Mutating a minibinder against a bacterial DUF333 protein

The target is a bacterial DUF333 domain-containing protein.

Target sequence: MRLILTLLTVGFCLAAPGAQAQSLANPASVNCGQKSGRLQIERRPDGGEYGVCVFVDNYQCEEWALFRGECPVGGLRVTGYVTPAARFCAITGGRYAVVSNSGSTSEQGVCALPGGKACNADAYYTGRCGR

Starting binder: QSSDERIREKLRQIADAGESFEEMRERLRAILAQHGPNMSPDVREVLEFLLEKAEQREDSDESFDDLINALDVIIELL

Modelled complex:
Amino acid sequence: MRLILTLLTVGFCLAAPGAQAQSLANPASVNCGQKSGRLQIERRPDGGEYGVCVFVDNYQCEEWALFRGECPVGGLRVTGYVTPAARFCAITGGRYAVVSNSGSTSEQGVCALPGGKACNADAYYTGRCGR
Amino acid sequence: QSSDERIREKLRQIADAGESFEEMRERLRAILAQHGPNMSPDVREVLEFLLEKAEQREDSDESFDDLINALDVIIELL
């Protein structure tokens, strides 16, 4: 006499799975999490993948630029970079300057990289110019 | 220092010169013609890109300011 009711609490699919990409942890990805960022994997048009560390208010750093101190902890405001190439230049630690079609989707510019190399910003973003 | 410092000074003179868009284009052409073989390839390619866009763009204060700002970015590398 007497049932013991085992309530297994179903626990717990309540955590929203804003799941991180499943790349094996590298030092830069670990550092992103330690700095309270969320890693997102992005792909350049040439097929190259890169990690973006995303902070509050969508501030961003590329994960290796953050690791090297070329992009500040807490990230950069990206709303002023109107093209993917402009944003990529900035979050990878480069200094971006507009050359033509400012503020449009056809904007072109230059990227001055850490270490002193200059690139056409679209060439940099498409892997035709780089460190 | 040496040749980079010279190229930097010539580019600085363009940035500081008068407001003529045509004068900027002419001086940038001359620098590329005279110093292009002695520039690093990446700097030369970017200056050629700037000149191409300077030749294509409408003459305006905004276009001129954009190109001067881009020159300033390149000058800081040299």
């Amino acid at each position: 006499m007497r049932l013991i009711l085992t309530l297994l609490t179903v626990g717990f699919c309540l955590a929203a799975p804003g799941a991180q990409a499943q790349s094996l942890a590298n030092p830069a990805s670990v550092n992103c999490g330690q700095k309270s960022g969320r890693l997102q994997i992005e792909r350049r048009p040439d097929g190259g993948e890169y990690g973006v560390c995303v902070f509050v208010d969508n501030y961003q750093c590329e994960e290796w630029a953050l690791f090297r101190g070329e992009c500040p902890v807490g990230g950069l405001r990206v709303t002023g970079y109107v093209t993917p190439a402009a944003r990529f230049c900035a979050i990878t630690g480069g200094r971006y300057a507009v050359v033509s079609n400012s503020g449009s989707t056809s904007e072109q510019g230059v990227c001055a990289l850490p270490g002193g190399k200059a690139c056409n910003a679209d060439a940099y973003y498409t892997g035709r110019c780089g460190r | 220092q040496s040749s980079d410092e010279r190229i930097r000074e010539k580019l600085r003179q363009i940035a500081d010169a008068g407001e003529s868009f045509e004068e900027m284009r002419e001086r940038l052409r001359a620098i590329l013609a005279q110093h292009g073989p002695n520039m690093s390839p990446d700097v030369r390619e970017v200056l050629e890109f700037l000149l191409e866009k300077a030749e294509q763009r409408e003459d305006s204060d905004e276009s001129f300011d954009d190109l001067i700002n881009a020159l300033d970015v390149i000058i800081e590398l040299l």

All structures and outcomes here are computed predictions, not experimental measurements.

Trial 1. The starting design, our first incumbent, receives D42E and R57L. Binder Asp42, in helix 3, packs against target Lys117 and hydrogen-bonds to the backbone of Ala118; binder Arg57, in a loop, hydrogen-bonds to the backbone of target Val99 and touches Ser100. The variant is predicted to associate less readily than the incumbent. Glu42 only grazes target Ala118 and Cys129, while Leu57 keeps just the Ser100 contact. The lost hydrogen bonds may explain this, though neither mutation can be singled out.

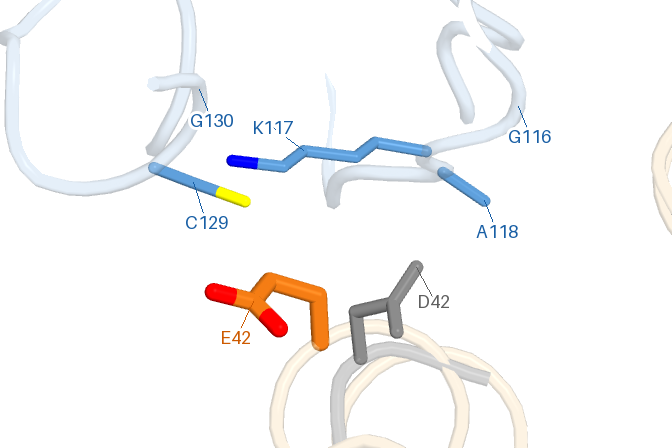
D42E beside target Lys117, Ala118 and Cys129, with the old side chain gray, the new one orange and target residues blue. Throughout, dashed lines are the polar contacts of just the one model drawn; a bond that most other predictions lack is treated as absent in the text.

Trial 2. D42H is paired with V46S. Binder Asp42 contacts target Lys117 and Ala118, and Val46, a helical turn away, rests on target Val110, Ala118 and Cys119. The variant is expected to bind far worse. It has no reliable placement on the target. Small, polar serine may cover this nonpolar patch poorly, but the two effects are not separated here.

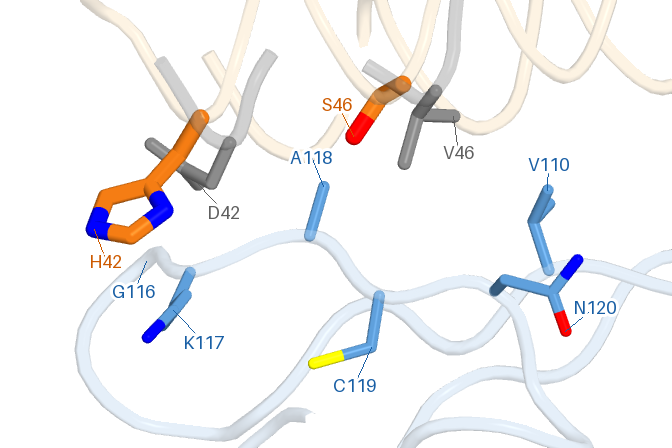
V46S and D42H, superimposed on the incumbent, near target Val110, Lys117, Ala118 and Cys119.

Trial 3. D42L removes the binder carboxylate beside target Lys117 and the Ala118 backbone. The mutation strongly disfavors binding in the prediction. The binder docks differently, with Leu42 against target Ala97 and Val98. Leucine resembles aspartate in shape but its side chain cannot hydrogen-bond, which suggests that polar chemistry helps fix the original arrangement.

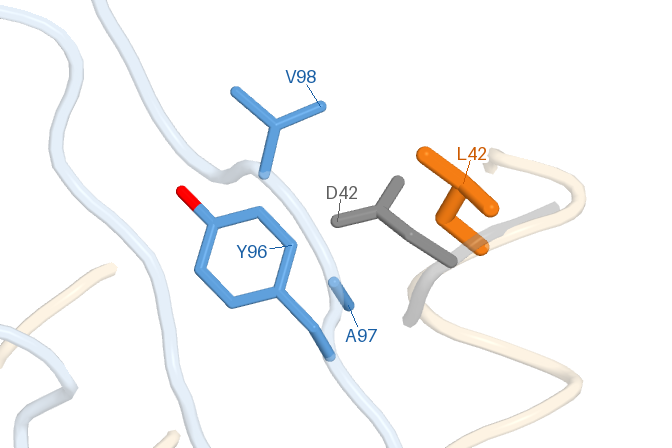
D42L, with the two designs superimposed, near target Tyr96, Ala97 and Val98.

Trial 4. F49E replaces a ring in binder helix 3 that lies across target Val99, Gln108, Val110 and Asn120. By the model's reckoning, the variant is a much weaker binder than the incumbent. The docking changes, and Glu49 merely brushes target Arg95 and Ala112. A carboxylate is costly to bury against valines and probably cannot replace the ring's broad nonpolar face.

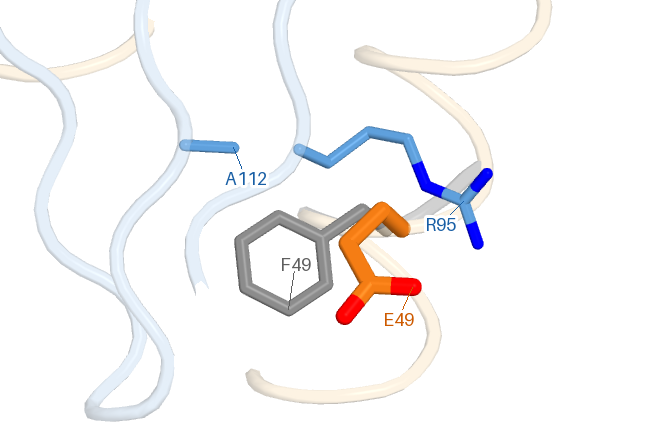
F49E, with the two designs superimposed, near target Arg95 and Ala112.

Trial 5. D66F and E76Y both alter binder helix 4, where Asp66 touches target Val98 and Glu76 just reaches target Arg95. With these mutations, predicted binding is severely compromised. The model finds no convincing complex. Added aromatic bulk or lost negative charge could be responsible, at either position.

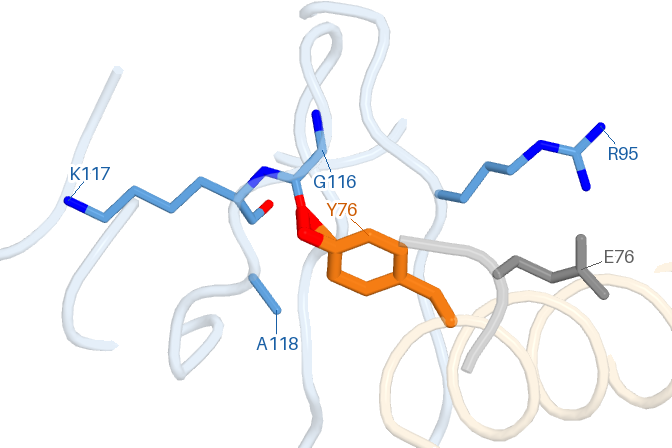
E76Y near target Arg95, Gly116, Lys117 and Ala118.

Trial 6. D42H is tested alone, replacing the aspartate that meets target Lys117 and Ala118. The variant is predicted to associate less readily than the incumbent. His42 still packs against Lys117 but lacks the backbone hydrogen bond, a plausible cause. Since trial 2 fared much worse, V46S likely added damage of its own there.

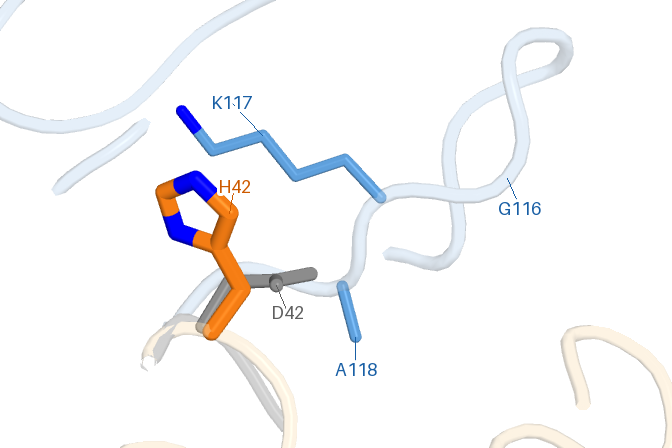
D42H near target Gly116, Lys117 and Ala118.

Trial 7. N69D puts a charge on a helix 4 residue that grazes target Ala97. The variant is expected to bind worse. Asp69 makes the same faint contact. Elsewhere, binder Leu67 and Val73 gain contacts with target Val99 and Ala112 respectively, while binder Arg57 loses its hydrogen bond to Val99. These mixed shifts offer no clear explanation.

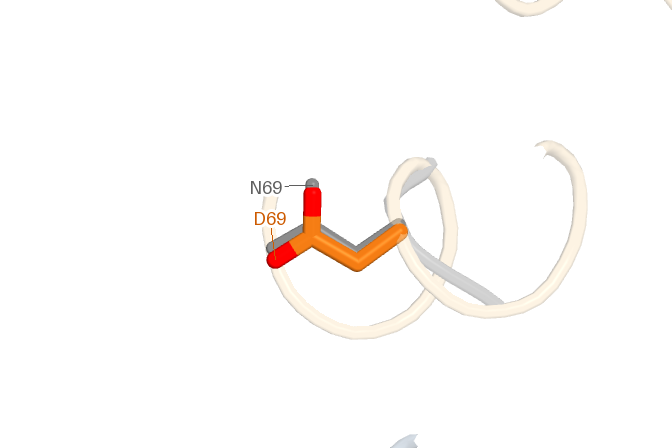
N69D, with no target residue close enough to be drawn.

Trial 8. E19R and Q56K change binder loop residues, neither in steady contact with the target. Together they favor binding in the prediction, and the variant becomes the incumbent. The new side chains also make no lasting contact, though binder Leu67 now packs against target Val99. That contact appeared in trial 7 too, so it is hardly a sufficient explanation. The added positive charge may act indirectly, and neither mutation can take sole credit.

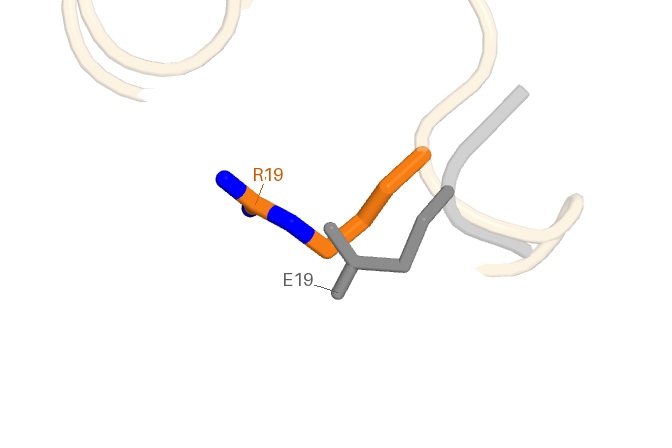
E19R, with no target residue close enough to be drawn.

Trial 9. K53A is combined with E76Y. Binder Lys53, in helix 3, lies against target Val99 and Ser100 and hydrogen-bonds to Gln108; Glu76, in this incumbent, forms a salt bridge with target Arg95. By the model's reckoning, the variant is a far weaker binder. No dependable complex emerges. Alanine lacks lysine's reach and tyrosine lacks glutamate's charge, so either could be at fault. E76Y also featured in trial 5, but again not alone.

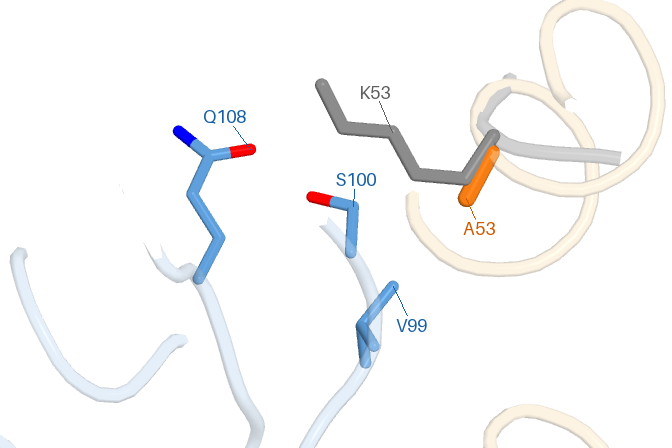
K53A near target Val99, Ser100 and Gln108.

Trial 10. L77A shortens a side chain at the end of helix 4 that covers target Ala112, Gly116 and Ala118. Predicted binding is essentially unchanged, and the incumbent stays. Ala77 reaches only Ala112. Binder Asp42 leaves target Lys117 and Ala118 for Cys129 and a hydrogen bond to the Gly130 backbone, binder Val46 loses target Val110, and binder Glu45 forms a salt bridge with target Arg128. The new interactions may offset the lost ones.

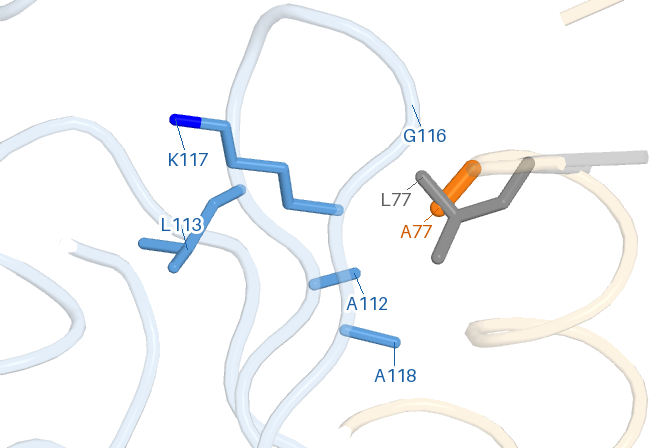
L77A near target Ala112, Gly116 and Ala118.

Trial 11. L50F enlarges a helix 3 residue that packs against target Val99. The variant is predicted to associate far less readily than the incumbent. The binder sits differently, with Phe50 on target Ala112 and Ala118. The rigid ring is probably too large for the space that leucine occupies.

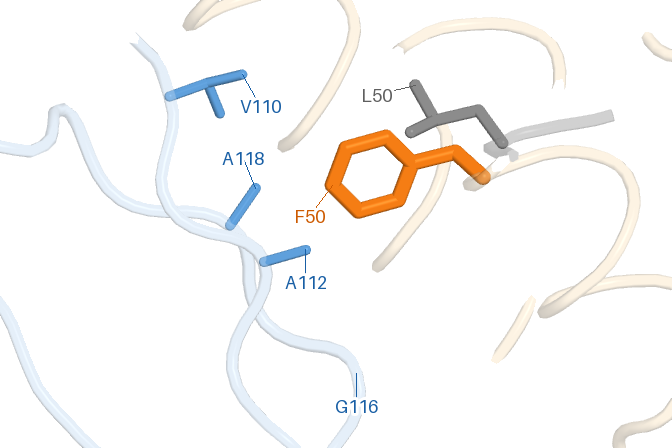
L50F, with the two designs superimposed, near target Val110, Ala112 and Ala118.

Trial 12. L77W puts tryptophan where binder leucine meets target Ala112, Gly116 and Ala118. The variant is expected to bind far worse. The model cannot place it with confidence. As alanine was tolerated, excess bulk is the likely problem: these small target residues may form too shallow a surface to house an indole ring.

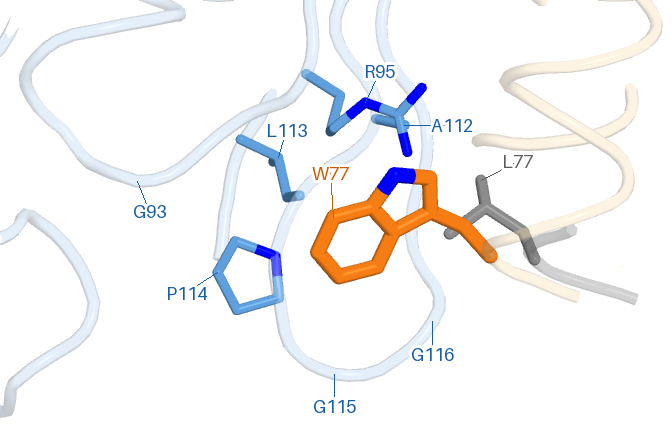
L77W near target Arg95, Ala112, Leu113 and Gly116.

Trial 13. F49I is joined by L67W. Binder Phe49 spans target Val99, Gln108, Val110 and Asn120, and Leu67 reaches Val99 from helix 4. The pair strongly disfavors binding in the prediction. No well-defined complex results. Isoleucine may cover too little surface, or tryptophan may crowd Val99; hydrophobicity alone seems insufficient.

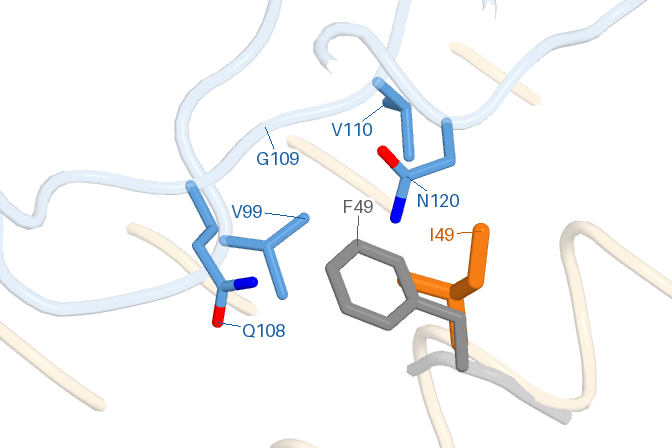
F49I, superimposed on the incumbent, near target Val99, Gln108, Val110 and Asn120.

Trial 14. L50I swaps the binder leucine against target Val99 for an isomer that branches nearer the backbone. By the model's reckoning, the variant is a stronger binder, and it becomes the incumbent. Ile50 only skims Val99, while binder Leu77 gains a contact with target Lys117. Given the result with phenylalanine, a less protruding side chain may let the helices settle better against the target.

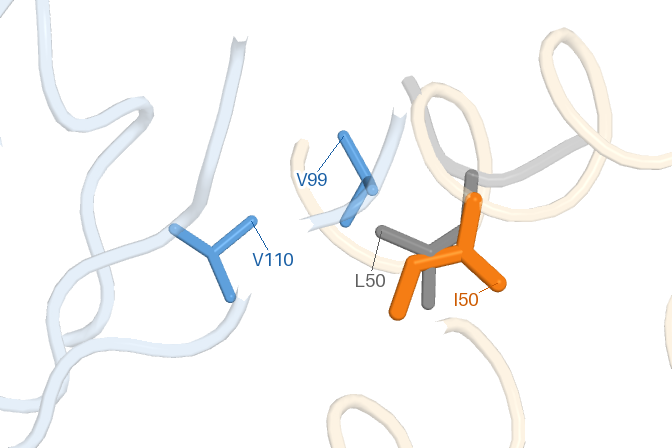
L50I near target Val99 and Val110.

Trial 15. S60T and I68A alter a binder loop and helix 4 respectively, at positions with no steady target contact. With these mutations, predicted binding is compromised. Neither new residue engages the target, and binder Leu77 loses its contact with target Lys117. A change in the binder's own packing is possible, but the contacts do not reveal the cause.

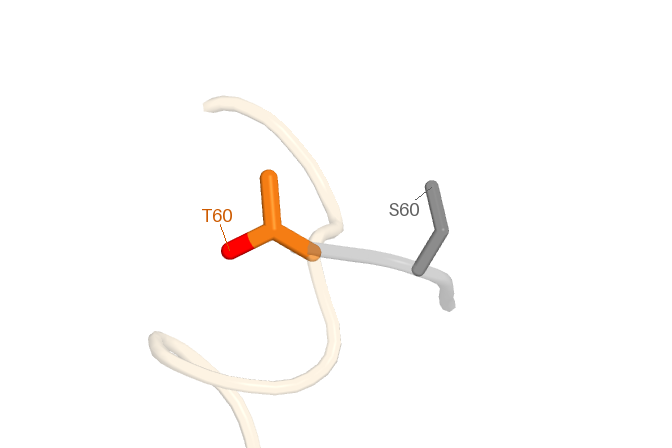
S60T, with no target residue close enough to be drawn.

Trial 16. D42E is tried alone, lengthening the acid that touches target Lys117 and hydrogen-bonds to the Ala118 backbone. The variant is predicted to associate less readily than the incumbent. Glu42 retains the Lys117 contact but not the hydrogen bond. Charge is conserved, so aspartate's shorter reach appears to matter.

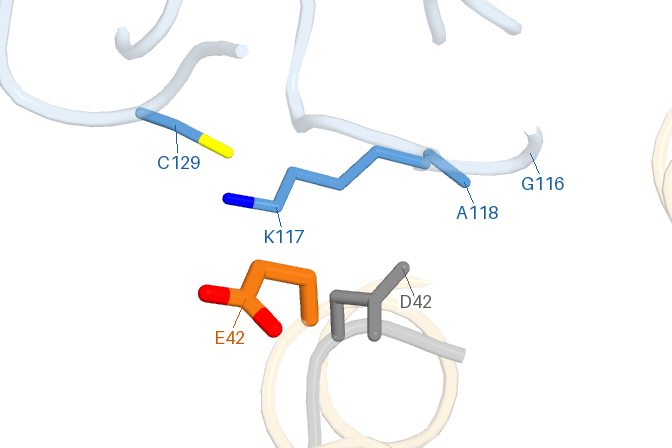
D42E near target Gly116, Lys117, Ala118 and Cys129.

Trial 17. E76D shortens the binder acid that pairs with target Arg95. The variant is expected to bind about equally well, and the incumbent stays. Asp76 keeps the salt bridge, perhaps because the flexible arginine can meet an acid of either length.

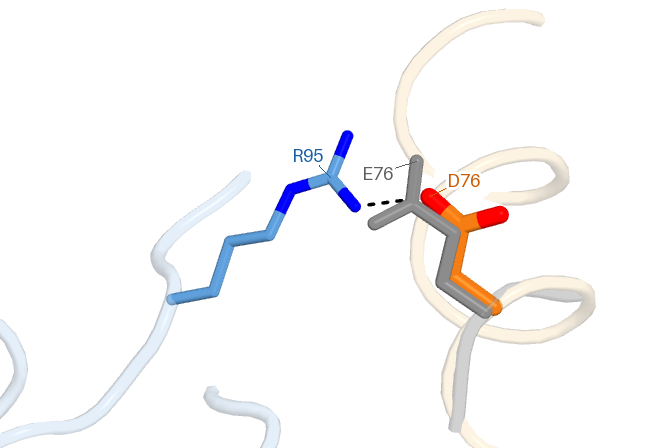
E76D beside target Arg95.

The best design is that of trial 14, carrying E19R, Q56K and L50I. It is predicted to bind far better than the starting design, with a confidently modelled interface.

Final binder: QSSDERIREKLRQIADAGRSFEEMRERLRAILAQHGPNMSPDVREVLEFILEKAEKREDSDESFDDLINALDVIIELL

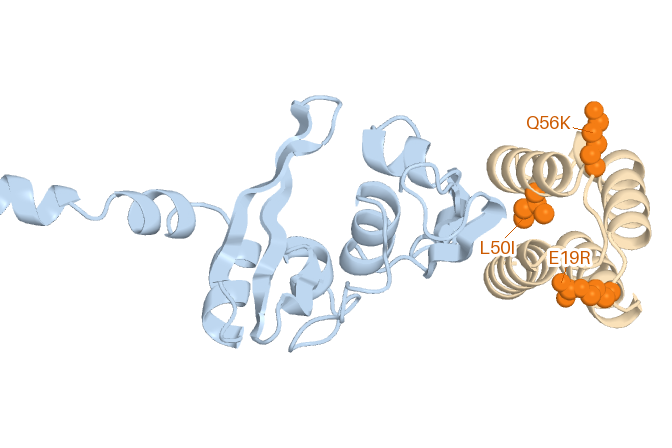
The final complex, with the target pale blue, the binder pale orange and the side chains that differ from the start as orange spheres.

The predictions favor a binder that lays helices 3 and 4 across the target's strands, with nonpolar packing flanked by polar contacts. On helix 3, they favor Phe49 over target Val99 and Val110, and isoleucine at position 50 over leucine or phenylalanine. Asp42, which hydrogen-bonds to the target's Ala118 backbone, outperforms glutamate, histidine and leucine. Val46 on the nonpolar patch and Lys53 reaching target Gln108 also seem worth keeping, though both were changed only in pairs.

On helix 4, Asp66, Leu67 and Val73 line the target strand from Arg95 to Val99, but their individual importance is untested. Either acid at position 76 suits target Arg95, and position 77 accepts leucine or alanine. Away from the interface, Arg19 and Lys56 are favored as a pair. The predictions argue against a charge at position 49, against losing the backbone hydrogen bond at position 42, and against large aromatic side chains at positions 50 and 77.